# Nanobody substitutions against a cupin domain-containing protein

The target is a cupin domain-containing protein from Pseudomonadota.

Target sequence: MTGPKIYRWSELPREDVRPGVSRTAFRGENSVMVMNWLEPGMEKRPHSHPFEQLAYILSGRVRFEIGDEVVEVGAGEVLRIPPDVVHCGEAMGDEVAVNLDVFAPPRADYLHLTRYQDEDFG

Starting nanobody, numbered sequentially rather than by an antibody scheme: QVQLQESGGGLVQAGGSLRLSCVASGRTLEDDSLVWFRQAPGKERKFVAAIREDDTLYAESVKGRFTISRDNAKNTVHLQMNSLKPEDTAVYYCHSYDIYTGTNYWGKGTQVTVSS

Computed backbone of the complex, before any changes:
């Protein structure tokens, strides 16, 4: 029996979502992690969903509009976006921001990005 | 105007089955993420099952008993509920998510009551 399989974010299948935004995902049985690359000048898209979102900034800075609040979040910082609250993120400055989102339960609209894991789940 | 309409709820004895349907008008569901939620009185809304294309997800409490499916020709999503238990009693809501615009659509719900 071999040890646990290790994945590298940089090697995972990545999709372009909209101008200046690309992402990949990694699923567990009851959660999914989504890594987003946010380029300066990216297209902003306010949205909401009935799932809480935990956002961690790995590098760069992101301006979040969350309901009526505006916050700027940098590397090493986290925040919780409640379910059903309209929110929008935008990379600040002149470097790509890297933002990790965690959802539990997983969202079906990300599962196509995690098919490389299908053998791990049977 | 986009509308989602649930149907198929009702009263059923424990161990029985129900099939819920949610039909959409005003938009095509084919590319959406489709979700069933349920909410018991005085409780928070809970995830039940989801489908996008052929990928499905189930809450642990319904796995093996409930099956989500869709019929694109009828613009409809279904929830087949087997081996029903009293704890499945709730209002069941259909939710559709437009993955391109981020828009949420909700039905008005259908009551499911499971008697012991």
């Amino acid at each position: 029996m071999t040890g646990p399989k290790i994945y590298r974010w940089s090697e995972l299948p990545r999709e372009d979502v909209r101008p200046g935004v690309s992402r990949t995902a990694f699923r567990g049985e009851n959660s999914v992690m989504v890594m987003n690359w946010l380029e300066p000048g990216m297209e902003k898209r306010p949205h909401s969903h009935p799932f809480e979102q935990l956002a961690y900034i790995l590098s760069g800075r992101v301006r979040f509009e969350i309901g009526d609040e505006v916050v700027e979040v940098g590397a090493g910082e986290v925040l919780r976006i409640p379910p059903d609250v309209v929110h929008c993120g935008e990379a600040m400055g002149d470097e790509v921001a890297v933002n990790l989102d965690v959802f539990a339960p997983p969202r079906a609209d990300y599962l196509h990005l995690t098919r490389y894991q299908d053998e791990d789940f049977g | 105007q986009v509308q989602l309409q649930e149907s198929g709820g009702g009263l059923v004895q424990a161990g029985g089955s129900l099939r819920l349907s949610c039909v959409a008008s005003g938009r095509t569901l084919e590319d959406d993420s489709l979700v069933w939620f349920r909410q018991a009185p005085g409780k928070e809304r809970k995830f039940v099952a989801a489908i996008r294309e052929d990928d499905t997800l189930y809450a642990e409490s319904v796995k093996g008993r409930f099956t989500i499916s869709r019929d694109n020709a009828k613009n409809t999503v279904h929830l087949q509920m087997n081996s029903l238990k009293p704890e499945d009693t709730a209002v069941y809501y259909c939710h559709s998510y437009d993955i391109y615009t981020g828009t949420n659509y909700w039905g008005k719900g259908t009551q499911v009551t499971v008697s012991s």

All structures and binding effects here are computed predictions, and only experiments could confirm them.

## 1. Glycine in place of Leu57

With glycine in place of Leu57 in the nanobody's CDR2, predicted affinity decreases sharply. The leucine lies against target Pro106, Arg107, Ala108 and Leu111, where a loop runs into a helix. Glycine has no side chain to cover this largely nonpolar patch, which may be why the mutant cannot be placed on the target with confidence.

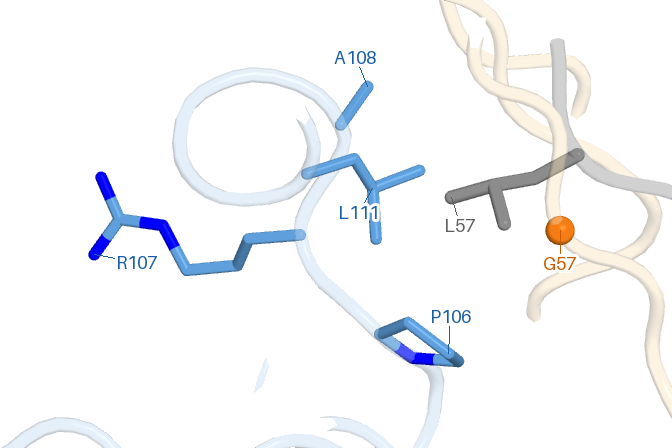
Glycine in place of Leu57 near target Pro106, Arg107, Ala108 and Leu111, with the old side chain gray, the new one orange and target residues blue. These views use one predicted model apiece and draw its polar contacts as dashes; a bond that most other predictions lack is treated as absent in the text.

## 2. Phenylalanine in place of Tyr100

Phenylalanine in place of Tyr100 in CDR3 leaves predicted affinity essentially unchanged. Both residues make a backbone hydrogen bond to target Arg45, so the tyrosine hydroxyl appears dispensable. The parent sequence keeps Tyr100.

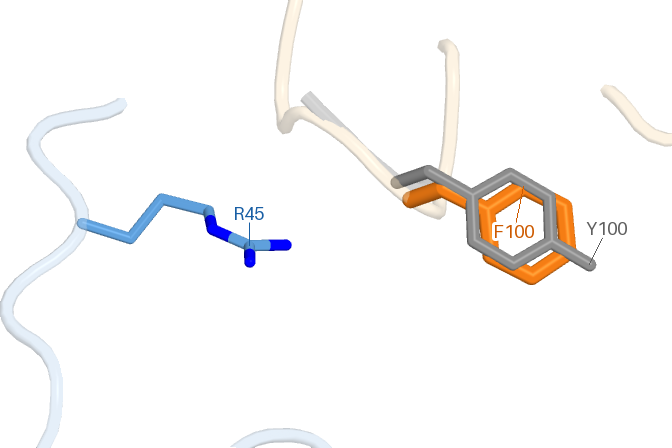
Phenylalanine in place of Tyr100, beside target Arg45.

## 3. Glutamine in place of Asn104

The mutant with glutamine in place of Asn104 in CDR3 underperforms badly in silico. The asparagine hydrogen-bonds to both the backbone and the side chain of Ser48, in a target loop. Glutamine offers the same amide on a longer arm, yet gives no reliable binding pose, suggesting that these bonds depend on exact reach.

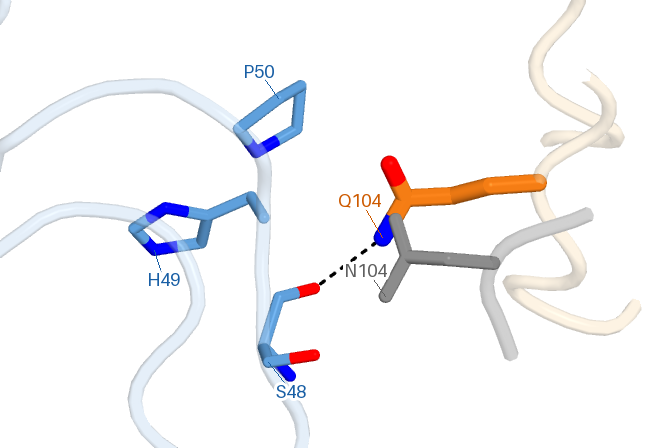
Glutamine in place of Asn104, with target Ser48, His49 and Pro50.

## 4. Arginine in place of Leu57

Arginine in place of Leu57 is predicted to weaken binding greatly. The model finds no dependable pose to replace the one in which leucine covers target Pro106 to Ala108 and Leu111. A long, charged side chain probably suits this nonpolar patch poorly, especially with target Arg107 nearby. Leu57 stays.

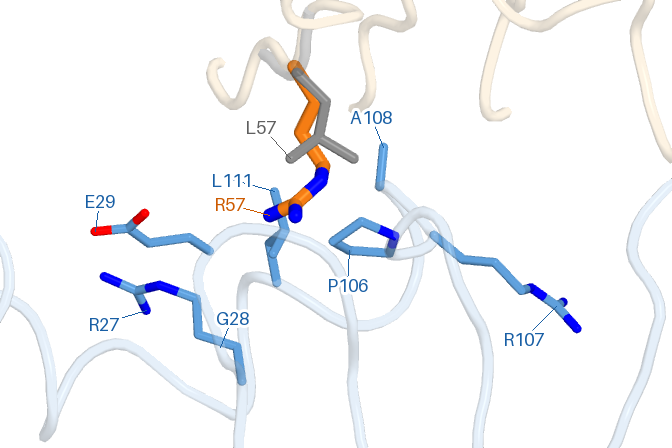
Arginine in place of Leu57, laid onto the parent's pose near target Arg27, Glu29, Pro106, Arg107, Ala108 and Leu111.

## 5. Leucine in place of Glu53

For leucine in place of Glu53 in CDR2, the predicted effect is positive. The glutamate only grazes target Arg115, and the leucine has no consistent contact with the target. Elsewhere, nanobody Ile99 comes to rest on target Asp109, while nanobody Arg52 loses its hydrogen bond to target His112. These contacts do not readily explain the gain, which may be indirect. Leu53 joins the parent sequence.

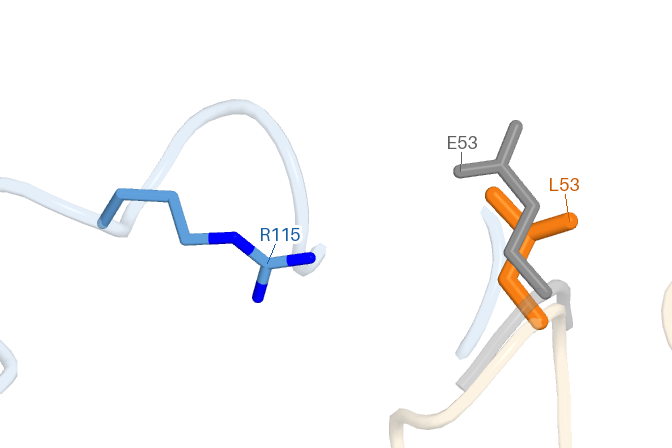
Leucine in place of Glu53, near target Arg115.

## 6. Tyrosine in place of Asp55

With tyrosine in place of Asp55 in CDR2, the mutant outperforms the parent sequence in silico. The aspartate touches target Leu111 and forms a salt bridge with Arg115. Tyrosine gives up that bridge but keeps the Leu111 contact and extends to target Asp118, which it both lies against and hydrogen-bonds to. Nanobody Arg52 also recovers its bond to target His112.

A neutral ring with a polar tip seems well matched to this helical surface, where a nonpolar residue sits among charges of both signs. Tyr55 is carried forward.

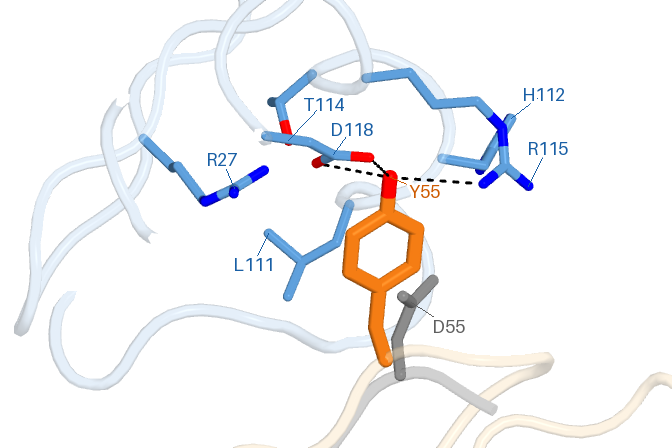
Tyrosine in place of Asp55, with target Leu111, His112, Arg115 and Asp118.

## 7. Arginine in place of Asp54

Arginine in place of Asp54 in CDR2 is about as likely to bind as the parent sequence, by the model. A salt bridge with target Arg115 gives way to two positive charges close together. That would ordinarily be unfavorable, so the pairing probably contributes little, perhaps because water screens it. Asp54 is retained.

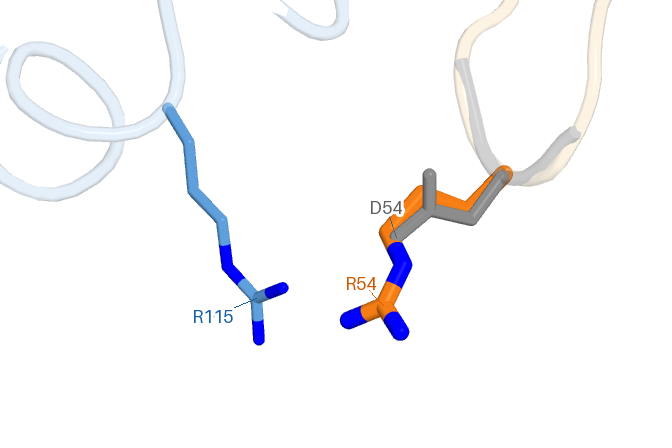
Arginine in place of Asp54, beside target Arg115.

## 8. Glycine in place of Arg52

Glycine in place of Arg52 in CDR2 has a strongly negative predicted effect. The arginine lies across target Ala108 and Asp109 and hydrogen-bonds to His112, whereas glycine holds no lasting contact.

The rest of the interface adjusts. Nanobody Ser33 meets target Ala108 and bonds to the Asp109 backbone, and nanobody His95 meets target Phe51, but nanobody Asn104 loses one bond to target Ser48. The new contacts apparently cannot replace a long side chain anchored on the helix, and Arg52 stays.

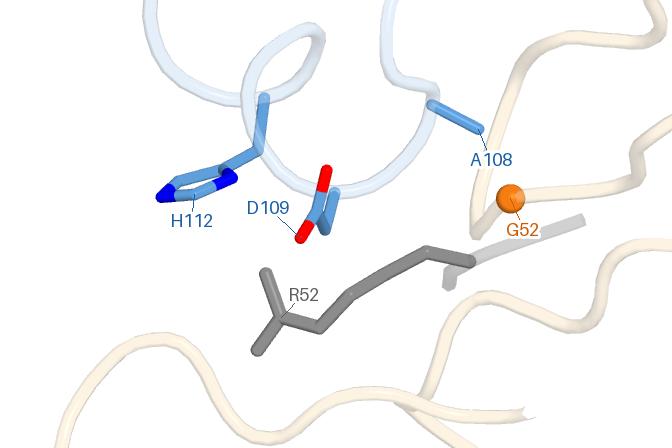
Glycine in place of Arg52, with target Ala108, Asp109 and His112.

## 9. Phenylalanine in place of Tyr97

Predicted affinity decreases with phenylalanine in place of Tyr97 in CDR3. Either ring rests against target Asp109, so the contacts do not account for the difference. The hydroxyl may simply be a better neighbor for this polar surface. The parent sequence keeps Tyr97.

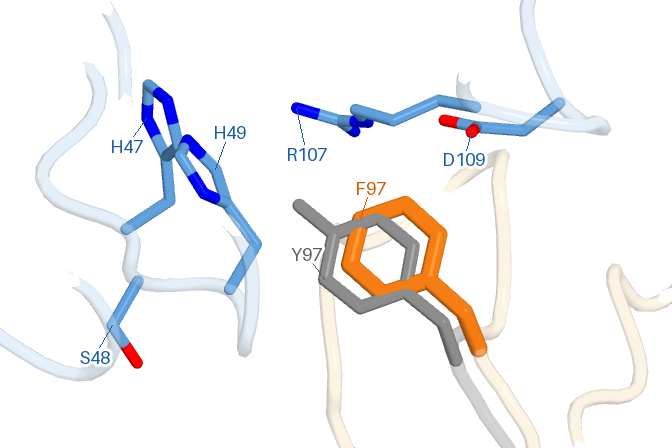
Phenylalanine in place of Tyr97, with target His47, Ser48, His49, Arg107 and Asp109.

## 10. Glutamine in place of Asn104

Glutamine in place of Asn104, now alongside Leu53 and Tyr55, makes the nanobody far less likely to bind, by the model. As in mutant 3, the asparagine's paired hydrogen bonds to target Ser48 give way to an uncertain pose. The CDR2 substitutions do not appear to relax the need for the shorter amide.

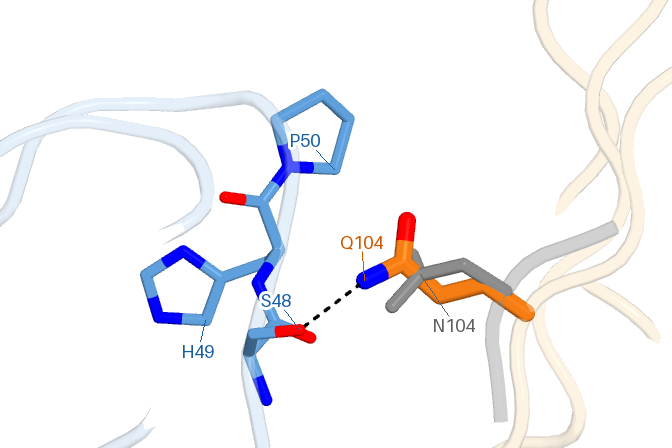
Glutamine in place of Asn104, near target Ser48, His49 and Pro50.

## 11. Arginine in place of Tyr55

Arginine in place of Tyr55 is predicted to weaken binding substantially. Like tyrosine, it touches target Leu111 and reaches Asp118, now through a salt bridge. However, it also presses against target Arg115, bringing like charges together, and nanobody Arg52 loses its bond to target His112. Repulsion and the disturbed Arg52 contact plausibly outweigh the new bridge. Tyr55 remains.

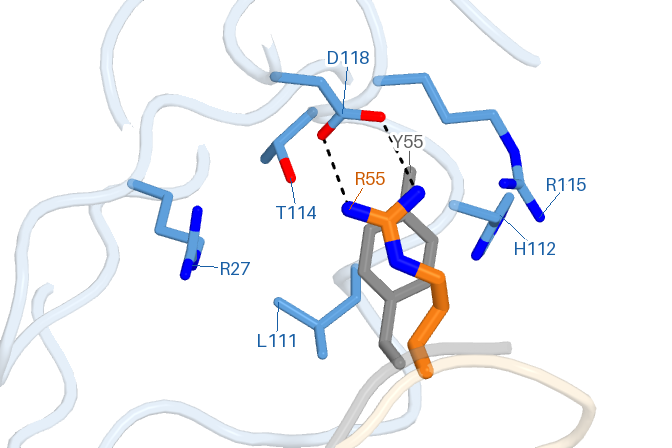
Arginine in place of Tyr55, with target Leu111, His112, Arg115 and Asp118.

## 12. Tyrosine in place of Gly102

With tyrosine in place of Gly102 in CDR3, predicted affinity increases. Glycine only brushes target His47 and Ser48. The tyrosine settles against target Arg45 and His47 and hydrogen-bonds to Arg18 on a target strand. Aromatic rings pair well with arginine and histidine side chains, and this one seems to fill previously unused space. Tyr102 enters the parent sequence.

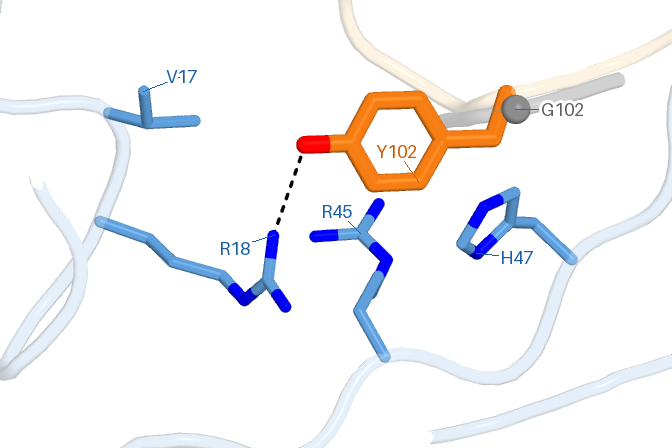
Tyrosine in place of Gly102, with target Val17, Arg18, Arg45 and His47.

## 13. Tyrosine in place of Leu57

The mutant with tyrosine in place of Leu57 underperforms the parent sequence by a wide margin in silico. Leucine here contacts target Pro106, Ala108 and Leu111. Tyrosine keeps Pro106 but trades the other two for Pro105 and Asn30, hydrogen-bonding to the latter. Nanobody Tyr97 and Ile99 also gain contact with target Asp109.

Together with the glycine and arginine results, this suggests that a medium-sized aliphatic side chain fitted against Ala108 and Leu111 matters more than added contacts. Leu57 is kept.

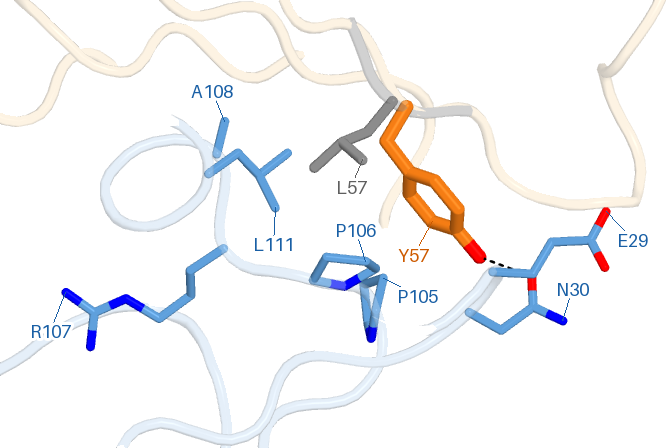
Tyrosine in place of Leu57, with target Asn30, Pro105, Pro106, Ala108 and Leu111.

## 14. Phenylalanine in place of Ile99

Phenylalanine in place of Ile99 in CDR3 has a large negative predicted effect. The isoleucine makes only marginal contact with target Asp109, while the ring lies against target Arg23, Asp109 and Tyr110. Nanobody Arg52 adds a bond to the target Asp109 backbone, and nanobody Tyr97 meets target His49. These gains do not explain the outcome, although covering charged groups with a nonpolar ring could be costly. Ile99 stays.

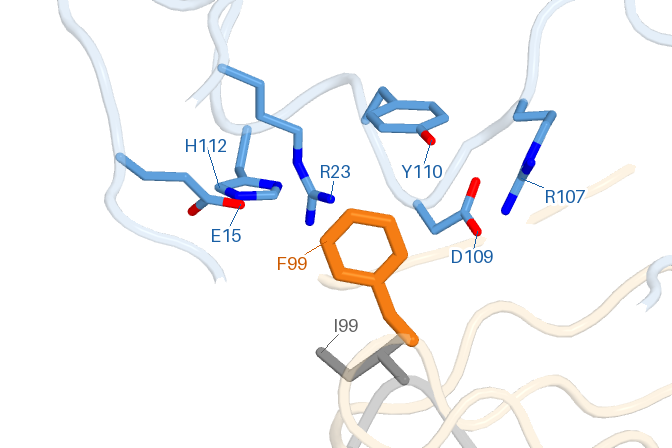
Phenylalanine in place of Ile99, with target Arg23, Asp109 and Tyr110.

## 15. Arginine in place of Ser33

By the model, the nanobody is much less likely to bind with arginine in place of Ser33 in CDR1. The serine sits against target Asp109, which might seem to invite a positive charge, but the mutant yields no trustworthy pose. There is probably too little room for so long a side chain, and the parent sequence keeps Ser33.

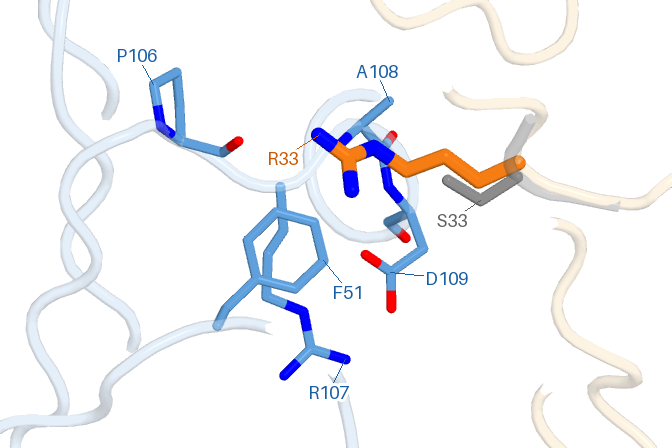
Arginine in place of Ser33, laid onto the parent's pose near target Phe51, Pro106, Arg107, Ala108 and Asp109.

## 16. Leucine in place of Tyr55

Leucine in place of Tyr55 is predicted to weaken binding. In the current parent sequence, tyrosine spans target Leu111, His112, Arg115 and Asp118 and hydrogen-bonds to the last two. Leucine touches only Leu111 and Arg115 and can form neither bond, though nanobody Tyr97 gains contact with target Asp109. Nonpolar packing alone seems to supply only part of what tyrosine offers, so Tyr55 is retained.

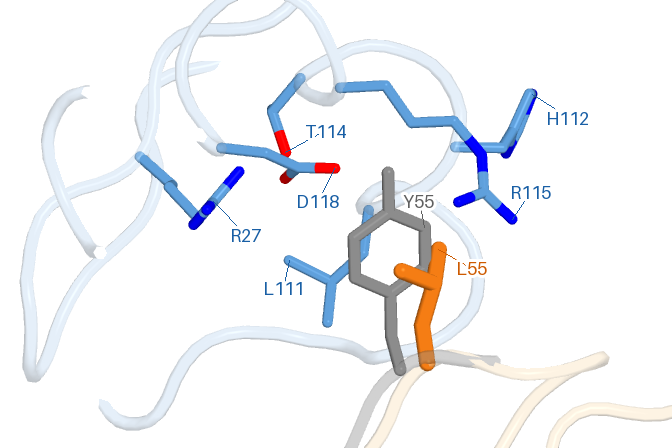
Leucine in place of Tyr55, with target Leu111, His112, Arg115 and Asp118.

## The resulting design

The best design is mutant 12, which carries leucine in place of Glu53, tyrosine in place of Asp55 and tyrosine in place of Gly102. It far outperforms the starting nanobody in silico, and its interface is modelled with confidence.

Final sequence: QVQLQESGGGLVQAGGSLRLSCVASGRTLEDDSLVWFRQAPGKERKFVAAIRLDYTLYAESVKGRFTISRDNAKNTVHLQMNSLKPEDTAVYYCHSYDIYTYTNYWGKGTQVTVSS

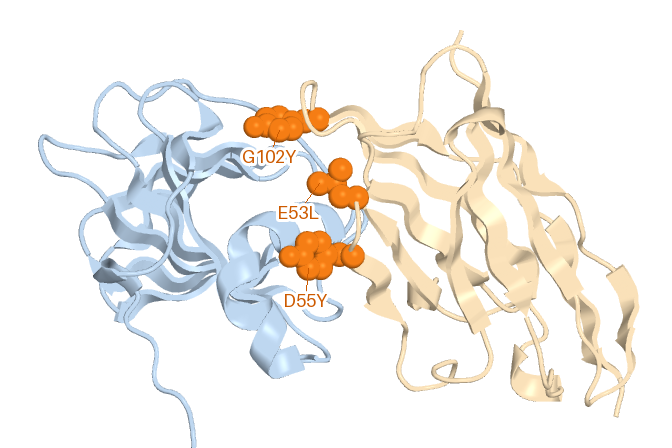
The whole final complex, with the target pale blue, the nanobody pale orange and the side chains that differ from the start as orange spheres.

## What this target wants from a binder

Along the target surface from Pro106 to Asp118, the predictions favor a closely fitted CDR2. Leucine at nanobody position 57 covers target Pro106, Ala108 and Leu111, and arginine at 52 spans Ala108, Asp109 and His112. Position 55 does best with tyrosine, which is uncharged and can hydrogen-bond to both Arg115 and Asp118. Leucine is preferred to glutamate at 53, without an evident contact to explain it.

On the target loop from Arg45 to Phe51, the predictions favor the short amide of nanobody Asn104 at Ser48, and a tyrosine at 102 that lies on Arg45 and His47 and reaches Arg18. Nanobody Phe37, His95 and Trp106 gather around target Pro50, Phe47 meets target Pro105, and the nanobody's own Arg45 pairs with target Asp84. None of these supporting residues is tested by substitution.

The predictions argue against glycine at nanobody positions 52 and 57, arginine at 33, 55 and 57, tyrosine at 57, glutamine at 104 and phenylalanine at 97 and 99. Positions 54 and 100 tolerate the substitutions tried. Overall, they favor side chains of matching size and reach, since an extra contact or salt bridge does not by itself raise predicted affinity.